# Design review: a minibinder against a Caldilineaceae transcriptional repressor

The starting design was a 94-residue helical minibinder lying across two patches of its target, a transcriptional repressor from a Caldilineaceae bacterium. All structures and binding outcomes here are predictions, with no experimental measurements behind them.

Target: MSKRSNNQHSPLIAELRGRGLRITPQRVIILQAIESLSGHVTAEEIYTAVQEVNAYISLATVYRTLDMLKDLGLVAESNMGTSTTHYALRTHSDHHHAVCRICNRSIDLPLDYFESMARRLDNEHHFVADVNHLVILGWCRECLPEKSD

Starting design: DHKRARALLKRLIERTKEEMKANADDAEFQMRGFQVFMFLKRLQAAIGEYKSPKRVLRIMRRYFKRQYEAAPGNPAFQALMEEFIRLVEEELAQ

Predicted starting complex, target first:
């Protein structure tokens, strides 16, 4: 069992390299933005984040990268009840993650970590939860804001 | 008062962007530089949640040391992290 921390790791970039894809420096920034913005993001949100560091990256390049990831099955599209398309990572992982919202340190949690929560949902609310690949946002102890006492 | 910590954050954000431009052809530098950029932006946005400016500086120092250690094959990125560590330590000594 490997407990290698993925808080300084880029799973998406590693996945693409494992498939033999050449990843240009501009594409690296776009991929990192997708991973950094967690949850559901729009192409415009990705573009805004990357533009601040590299003004030569175009919105068209962002869309081409998203299209590539979609074709590879690594992102999913959804509209979430809006006119704007949202994208979310579909990286397959046998872990849930707890992620620090400041430094982005990530703790891998086994898939059965939330089994008691799922059992309570079934027992108390008659809802059979498909608990898979949760991302829990919080703070590591180093980044935890000071308590008010 | 967070005035000095905010000024340092702004300065480090701009330095990160400058060094990413100077290393535009280095894919690893782009990946790691963007991670640093996003960390600094997140900390900048959250700075008011910390009562102590020194706590903000210590968070930065620990983060930069960790980034330095994670990139043994990229001397240009390690040099940037060393610069950032030095600047934070100078500010902590004030």
């Amino acid at each position: 069992m490997s407990k290698r921390s993925n808080n300084q790791h880029s799973p998406l970039i590693a996945e693409l390299r494992g498939r033999g894809l050449r990843i240009t420096p501009q594409r690296v920034i776009i991929l990192q933005a997708i991973e950094s913005l967690s949850g559901h993001v729009t192409a415009e949100e990705i573009y805004t984040a990357v533009q601040e560091v590299n003004a030569y990256i175009s919105l068209a390049t962002v869309y081409r990268t998203l299209d590539m990831l979609k074709d590879l099955g690594l992102v999913a599209e959804s509209n979430m009840g809006t006119s704007t398309t949202h994208y979310a990572l579909r990286t397959h992982s046998d872990h849930h993650h707890a992620v620090c919202r400041i430094c982005n340190r990530s703790i891998d949690l086994p898939l059965d970590y939330f089994e008691s929560m799922a059992r309570r949902l079934d027992n108390e609310h008659h809802f059979v939860a498909d608990v898979n690949h949760l991302v829990i946002l919080g703070w590591c102890r180093e980044c935890l804001p000071e308590k008010s006492d | 008062d967070h005035k000095r910590a905010r000024a340092l954050l702004k300065r480090l954000i701009e330095r990160t962007k400058e060094e990413m431009k100077a290393n535009a052809d280095d894919a690893e530098f782009q990946m790691r530089g963007f991670q640093v950029f996003m960390f600094l932006k997140r900390l900048q946005a959250a700075i008011g949640e910390y009562k102590s400016p020194k706590r903000v500086l210590r968070i930065m120092r620990r983060y930069f040391k960790r980034q330095y250690e994670a990139a043994p094959g990229n001397p240009a990125f390690q040099a940037l992290m060393e610069e950032f560590i030095r600047l934070v330590e100078e500010e902590l000594a004030q």

On the helical patch, binder helix 2 set F34 among target I29, Q32, A33, A49, V50 and V53, while binder K17 and K41 formed salt bridges with target E52. The far end of helix 2, the following loop and helix 3 covered the second patch, around target I102, C103 and R141 to E146. Below, residues belong to the binder unless marked as the target's.

Trial 1. K17E was predicted to impair binding and was dropped. The helix 1 lysine had rested against target E52 and paired with its charge; glutamate only grazed it, plausibly because two acids repel. A27 also lost contact with target P25.

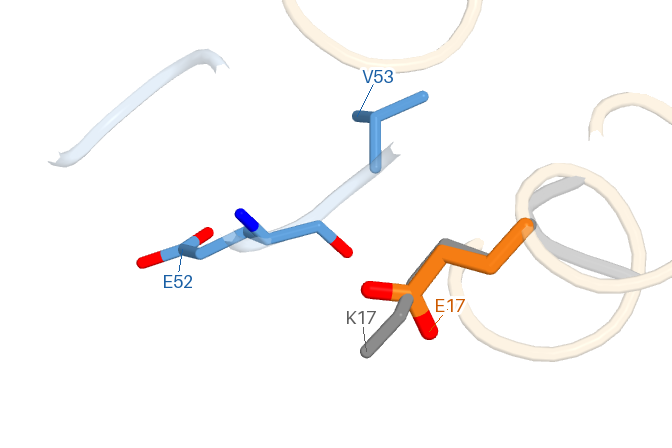
K17E beside target E52 and V53, with the old side chain gray, the new one orange and target residues blue. Throughout, dashed lines are the polar contacts of just the one model drawn; the text counts only contacts that most of the models share.

Trial 2. Y50L + R55H left predicted affinity about level and was not kept. Leucine in the loop retained target P145 but lost the tyrosine's packing and backbone hydrogen bond at target C143. In helix 3, arginine had bonded to the backbone of target R141, E142 and L144; the shorter histidine bonded only to target E142 and leaned on target E146. The contacts do not explain why these losses cost so little.

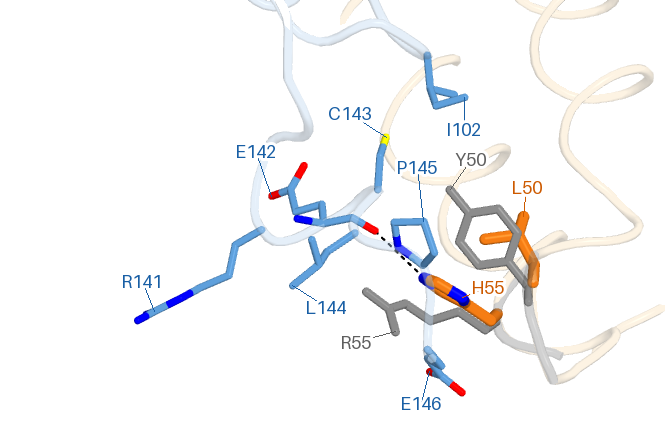
Y50L + R55H with target I102 and R141 to E146.

Trial 3. Y50F was predicted to be harmless, with no gain, and was not adopted. Removing the hydroxyl removed the hydrogen bond to target C143, while the ring still lay against target C143 and P145. That bond apparently contributed little.

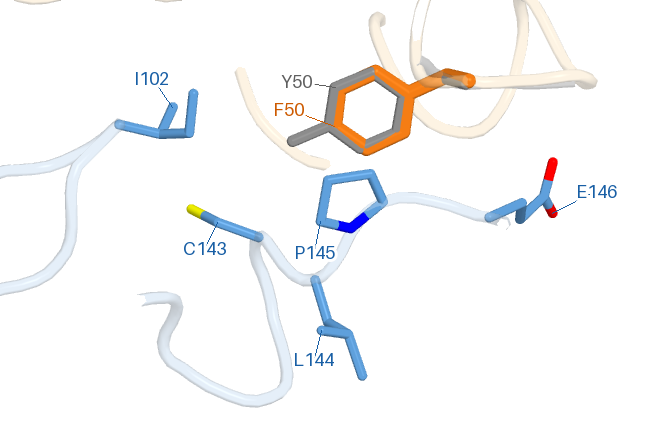
Y50F near target I102, C143 and P145.

Trial 4. Q35S + Y50H + R62Y performed about like the starting design in silico and was set aside. Serine kept the glutamine's hydrogen bond to target Q32 without its packing, and H50 merely brushed target C143 to E146. Y62 still touched target E142 but could not form the arginine's salt bridge.

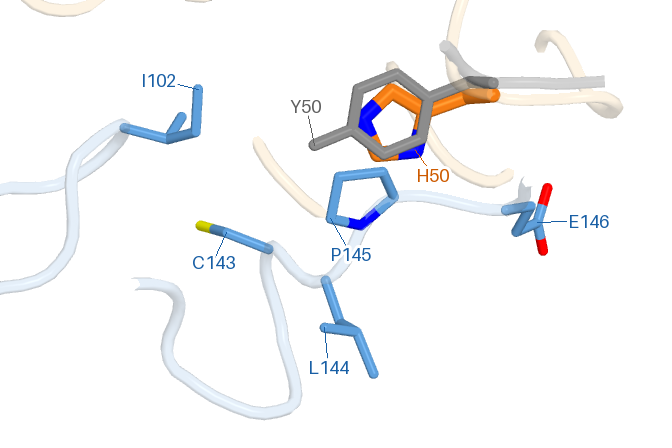
Y50H beside target C143 to E146.

Trial 5. F37H + R66L made little predicted difference, so the starting design stayed. Like phenylalanine, H37 lay against target V53, but it hydrogen-bonded to target E52 instead of packing there. L66 gave up the arginine's links to target Q8 and E142, along with its closeness to the like charge of target R105. Gains and losses may have cancelled.

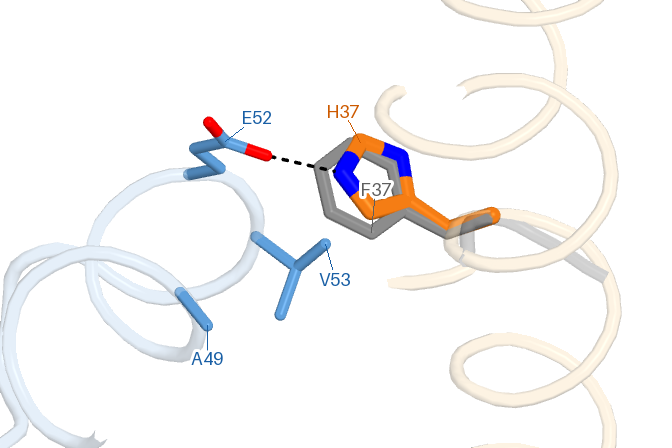
F37H with target A49, E52 and V53.

Trial 6. K21E + A27R + K41R underperformed in silico and was discarded. Position 21 had no lasting target contact either way, and R41 preserved the salt bridge to target E52. Where alanine had touched only target P25, R27 added target T24, V28 and a backbone bond to target I23, but approached target R17. Repulsion there may have outweighed the added contacts, though the edit was not tested alone.

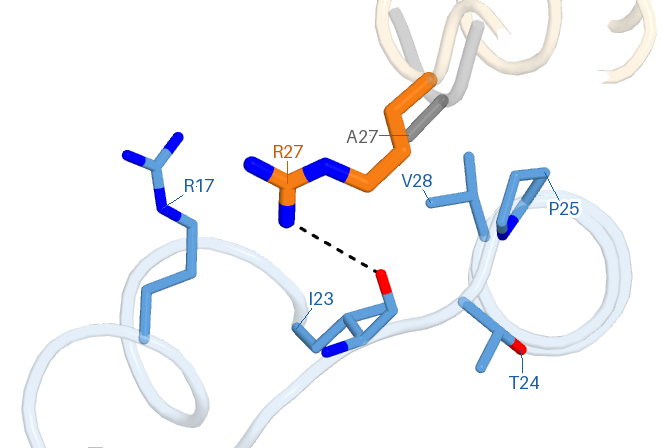
A27R among target R17, I23, T24, P25 and V28.

Trial 7. F34M + Q67F was predicted to improve binding and became the best design so far. Methionine met the same target residues as phenylalanine on the helical patch, where a flexible chain may fit more easily than a rigid ring. In helix 3, F67 settled against target Q8, which glutamine had only skimmed. M38 also gained target A49, and R42 gained target R101 and N104. This trial alone could not divide the credit.

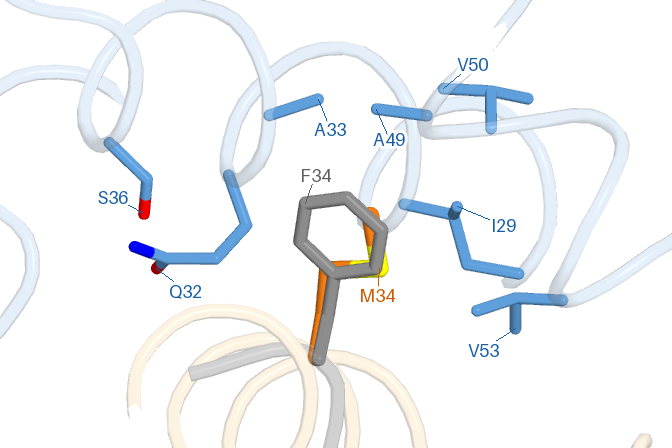
F34M among target I29, Q32, A33, A49, V50 and V53.

Trial 8. M31H + L43V + Y50F gave a better predicted binder, and all three edits were carried forward. H31 kept the methionine's packing against target S10, I13 and V28 and added hydrogen bonds to target S10 and Q32, which seems to suit this partly polar site. V43 held the leucine's contact with target I102. F50 exchanged target C143 for the hydrophobic I102 and W139 of the target, keeping target P145. Since Y50F alone had been neutral, the gain probably needed at least one companion edit.

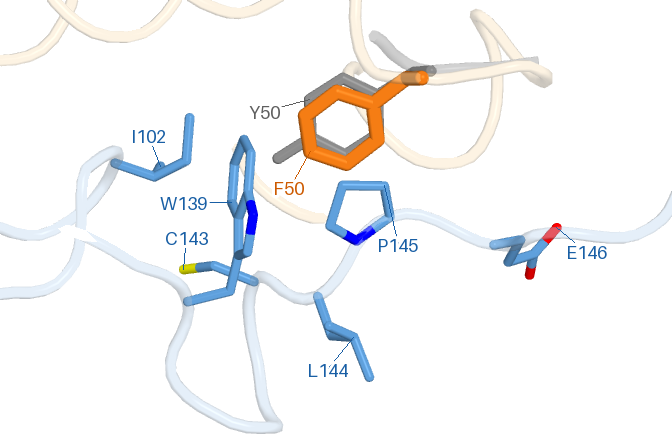
Y50F with target I102, W139, C143 and P145.

Trial 9. R66K left predicted binding essentially unchanged and was not retained. Lysine made the same salt bridge to target E142 as arginine, suggesting that either positive side chain serves.

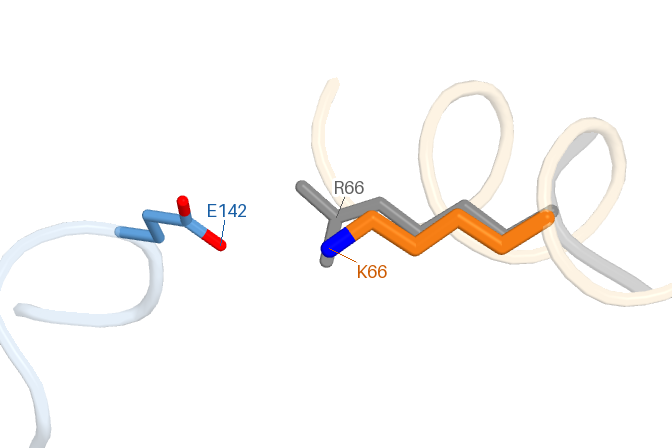
R66K beside target E142.

Trial 10. Q30M + R55L was predicted to be very harmful and was rejected. Q30 had rested on target P25 and I29, while R55 had bonded to the backbone of target L144 and lain against target E146. The variant could not be placed reliably, so its contacts are unknown. Leucine cannot donate that side-chain hydrogen bond, a possible cause, but Q30M may share the blame.

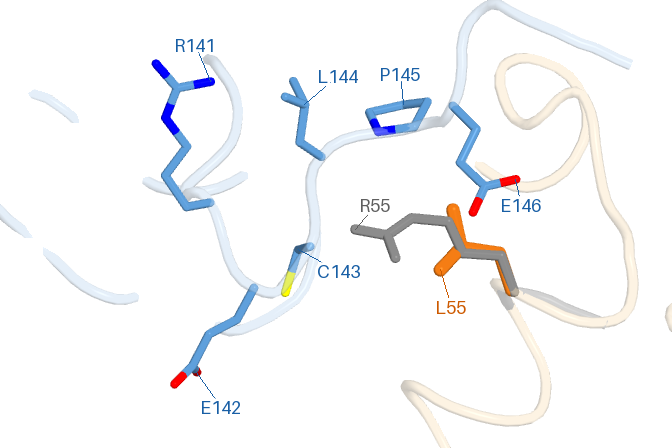
R55L near target R141 to E146, with the variant laid onto the earlier design's pose.

Trial 11. A27V raised predicted affinity and joined the best design so far. Near the start of helix 2, valine extended the alanine's contact with target P25 to target T24 and V28. It probably supplied the packing seen with arginine without bringing a positive charge near target R17.

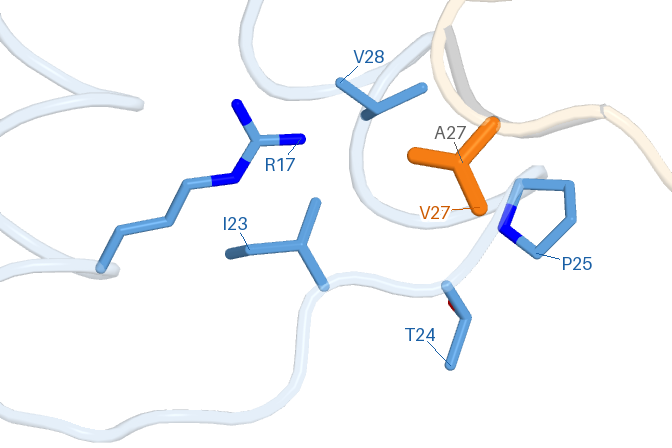
A27V beside target T24, P25 and V28.

Trial 12. F37M + A45G + F50L underperformed badly in silico and was dropped. M37 kept target V53 but lost target E52, and L50 kept target P145 but lost target I102 and W139. Glycine removed a faint contact with target R101 and may have loosened helix 2. Leucine at 50 had been tolerated in trial 2, before the ring reached target W139, so any cost there may depend on context.

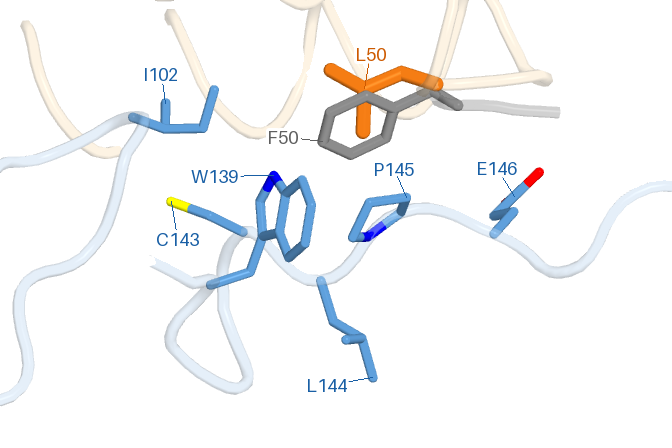
F50L near target I102, W139 and P145.

Trial 13. M34F, a reversion, gave a poorer predicted binder, so methionine stayed. The ring contacted the same target residues, but H31 and Q35 lost hydrogen bonds to target S10, and K51 lost its backbone bond to target E146. This supported a contribution from methionine in trial 7, perhaps through better seating of the whole helix.

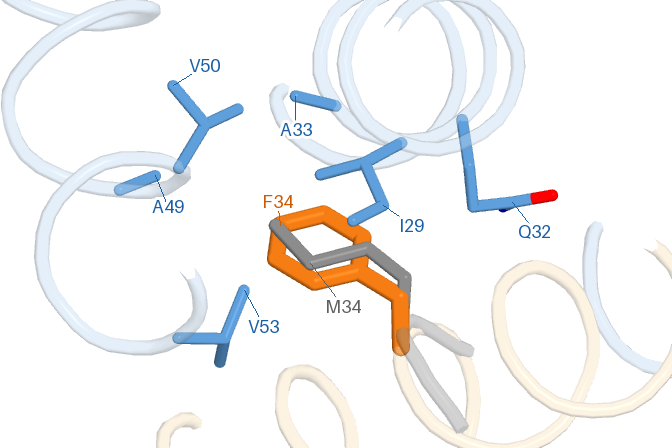
M34F among target I29, Q32, A33, A49, V50 and V53.

Trial 14. With F37Y + F67W, predicted affinity was far lower, and neither edit was kept. Y37 still lay against target E52 and V53, whereas the bulkier W67 lost the phenylalanine's hold on target Q8. M34 lost target A33, and the hydrogen bonds to target S10 disappeared. Either enlarged side chain could have shifted the binder.

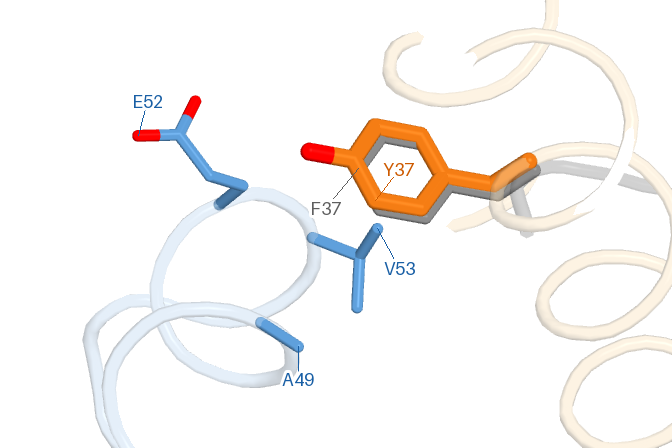
F37Y beside target A49, E52 and V53.

Trial 15. F37Y + K51E was predicted to impair binding severely and was discarded. Y37 again kept the phenylalanine's partners. In the loop, K51 had packed against target E146 and bonded to it through the backbone; E51 moved to target K147 and S148, possibly pushed from one charge and drawn to the other. The bonds to target S10 and K41's salt bridge to target E52 also went. Appearing in two large setbacks made F37Y suspect, though it was never isolated.

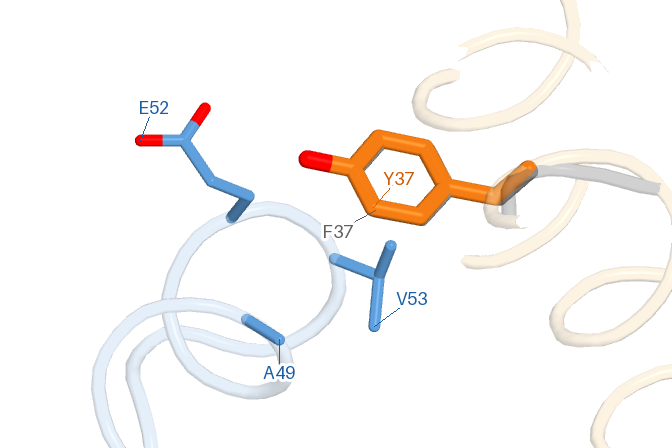
F37Y with target A49, E52 and V53.

Trial 16. M38N gave a much poorer predicted binder and was rejected. Methionine, midway along helix 2, had spanned target S36, L37 and A49; the shorter, polar asparagine reached only target S36. V27 lost target V28, and H31 lost its bonds to target S10 and Q32, suggesting that nonpolar reach here steadies the neighbouring contacts.

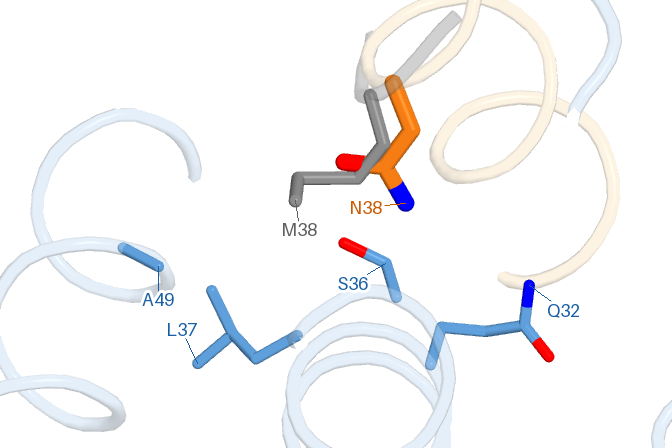
M38N among target Q32, S36, L37 and A49.

Trial 17. F37W + F50M was predicted to be strongly harmful and was not kept. W37 retained target E52 and V53, but K17 lost its packing and salt bridge with target E52, perhaps crowded out by the larger ring. M50 held target P145 while losing target I102 and W139, as leucine had. Either edit could account for the drop.

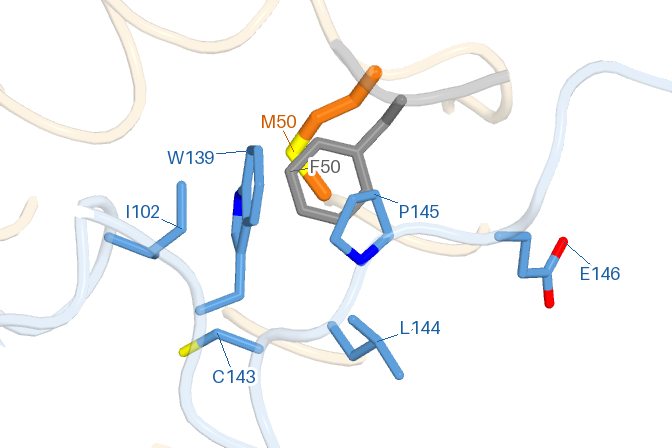
F50M near target I102, W139 and P145.

The best design overall came from trial 11 and carried A27V + M31H + F34M + L43V + Y50F + Q67F. It far outperformed the starting design in silico, with a confidently modelled interface.

Final design: DHKRARALLKRLIERTKEEMKANADDVEFQHRGMQVFMFLKRVQAAIGEFKSPKRVLRIMRRYFKRFYEAAPGNPAFQALMEEFIRLVEEELAQ

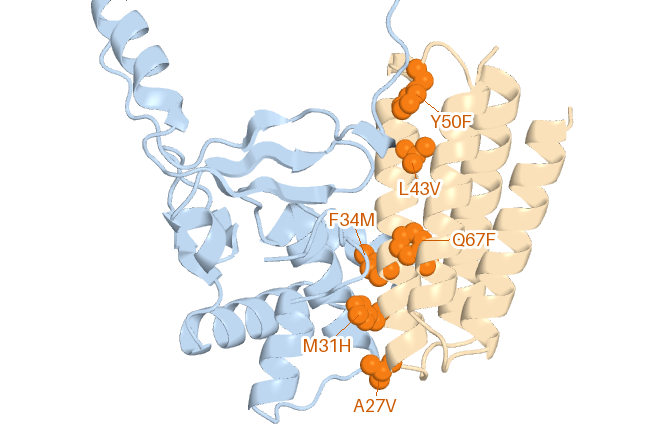
The whole final complex, with the target pale blue, the binder pale orange and side chains that differ from the start as orange spheres.

The predictions favor an interface carried by helix 2, with a small hydrophobic valine at 27 and flexible, nonpolar methionines at 34 and 38, each supported by a single-edit trial. Combined edits suggest a hydrogen-bonding histidine at 31, valine at 43, and phenylalanines at 50, against target I102, W139 and P145, and at 67, against target Q8. The favored design also keeps positive side chains at 17 and 41 facing target E52, a modest ring at 37 and a hydrogen-bond donor at 55, while position 66 appears permissive.

The predictions argue against an acid at 17, phenylalanine at 34 and a short polar residue at 38. Less certainly, because the edits came in groups, they disfavor arginine at 27, methionine or larger rings at 37, tryptophan at 67, an acid at 51, leucine at 55, and removing the ring at 50 once it reaches target W139.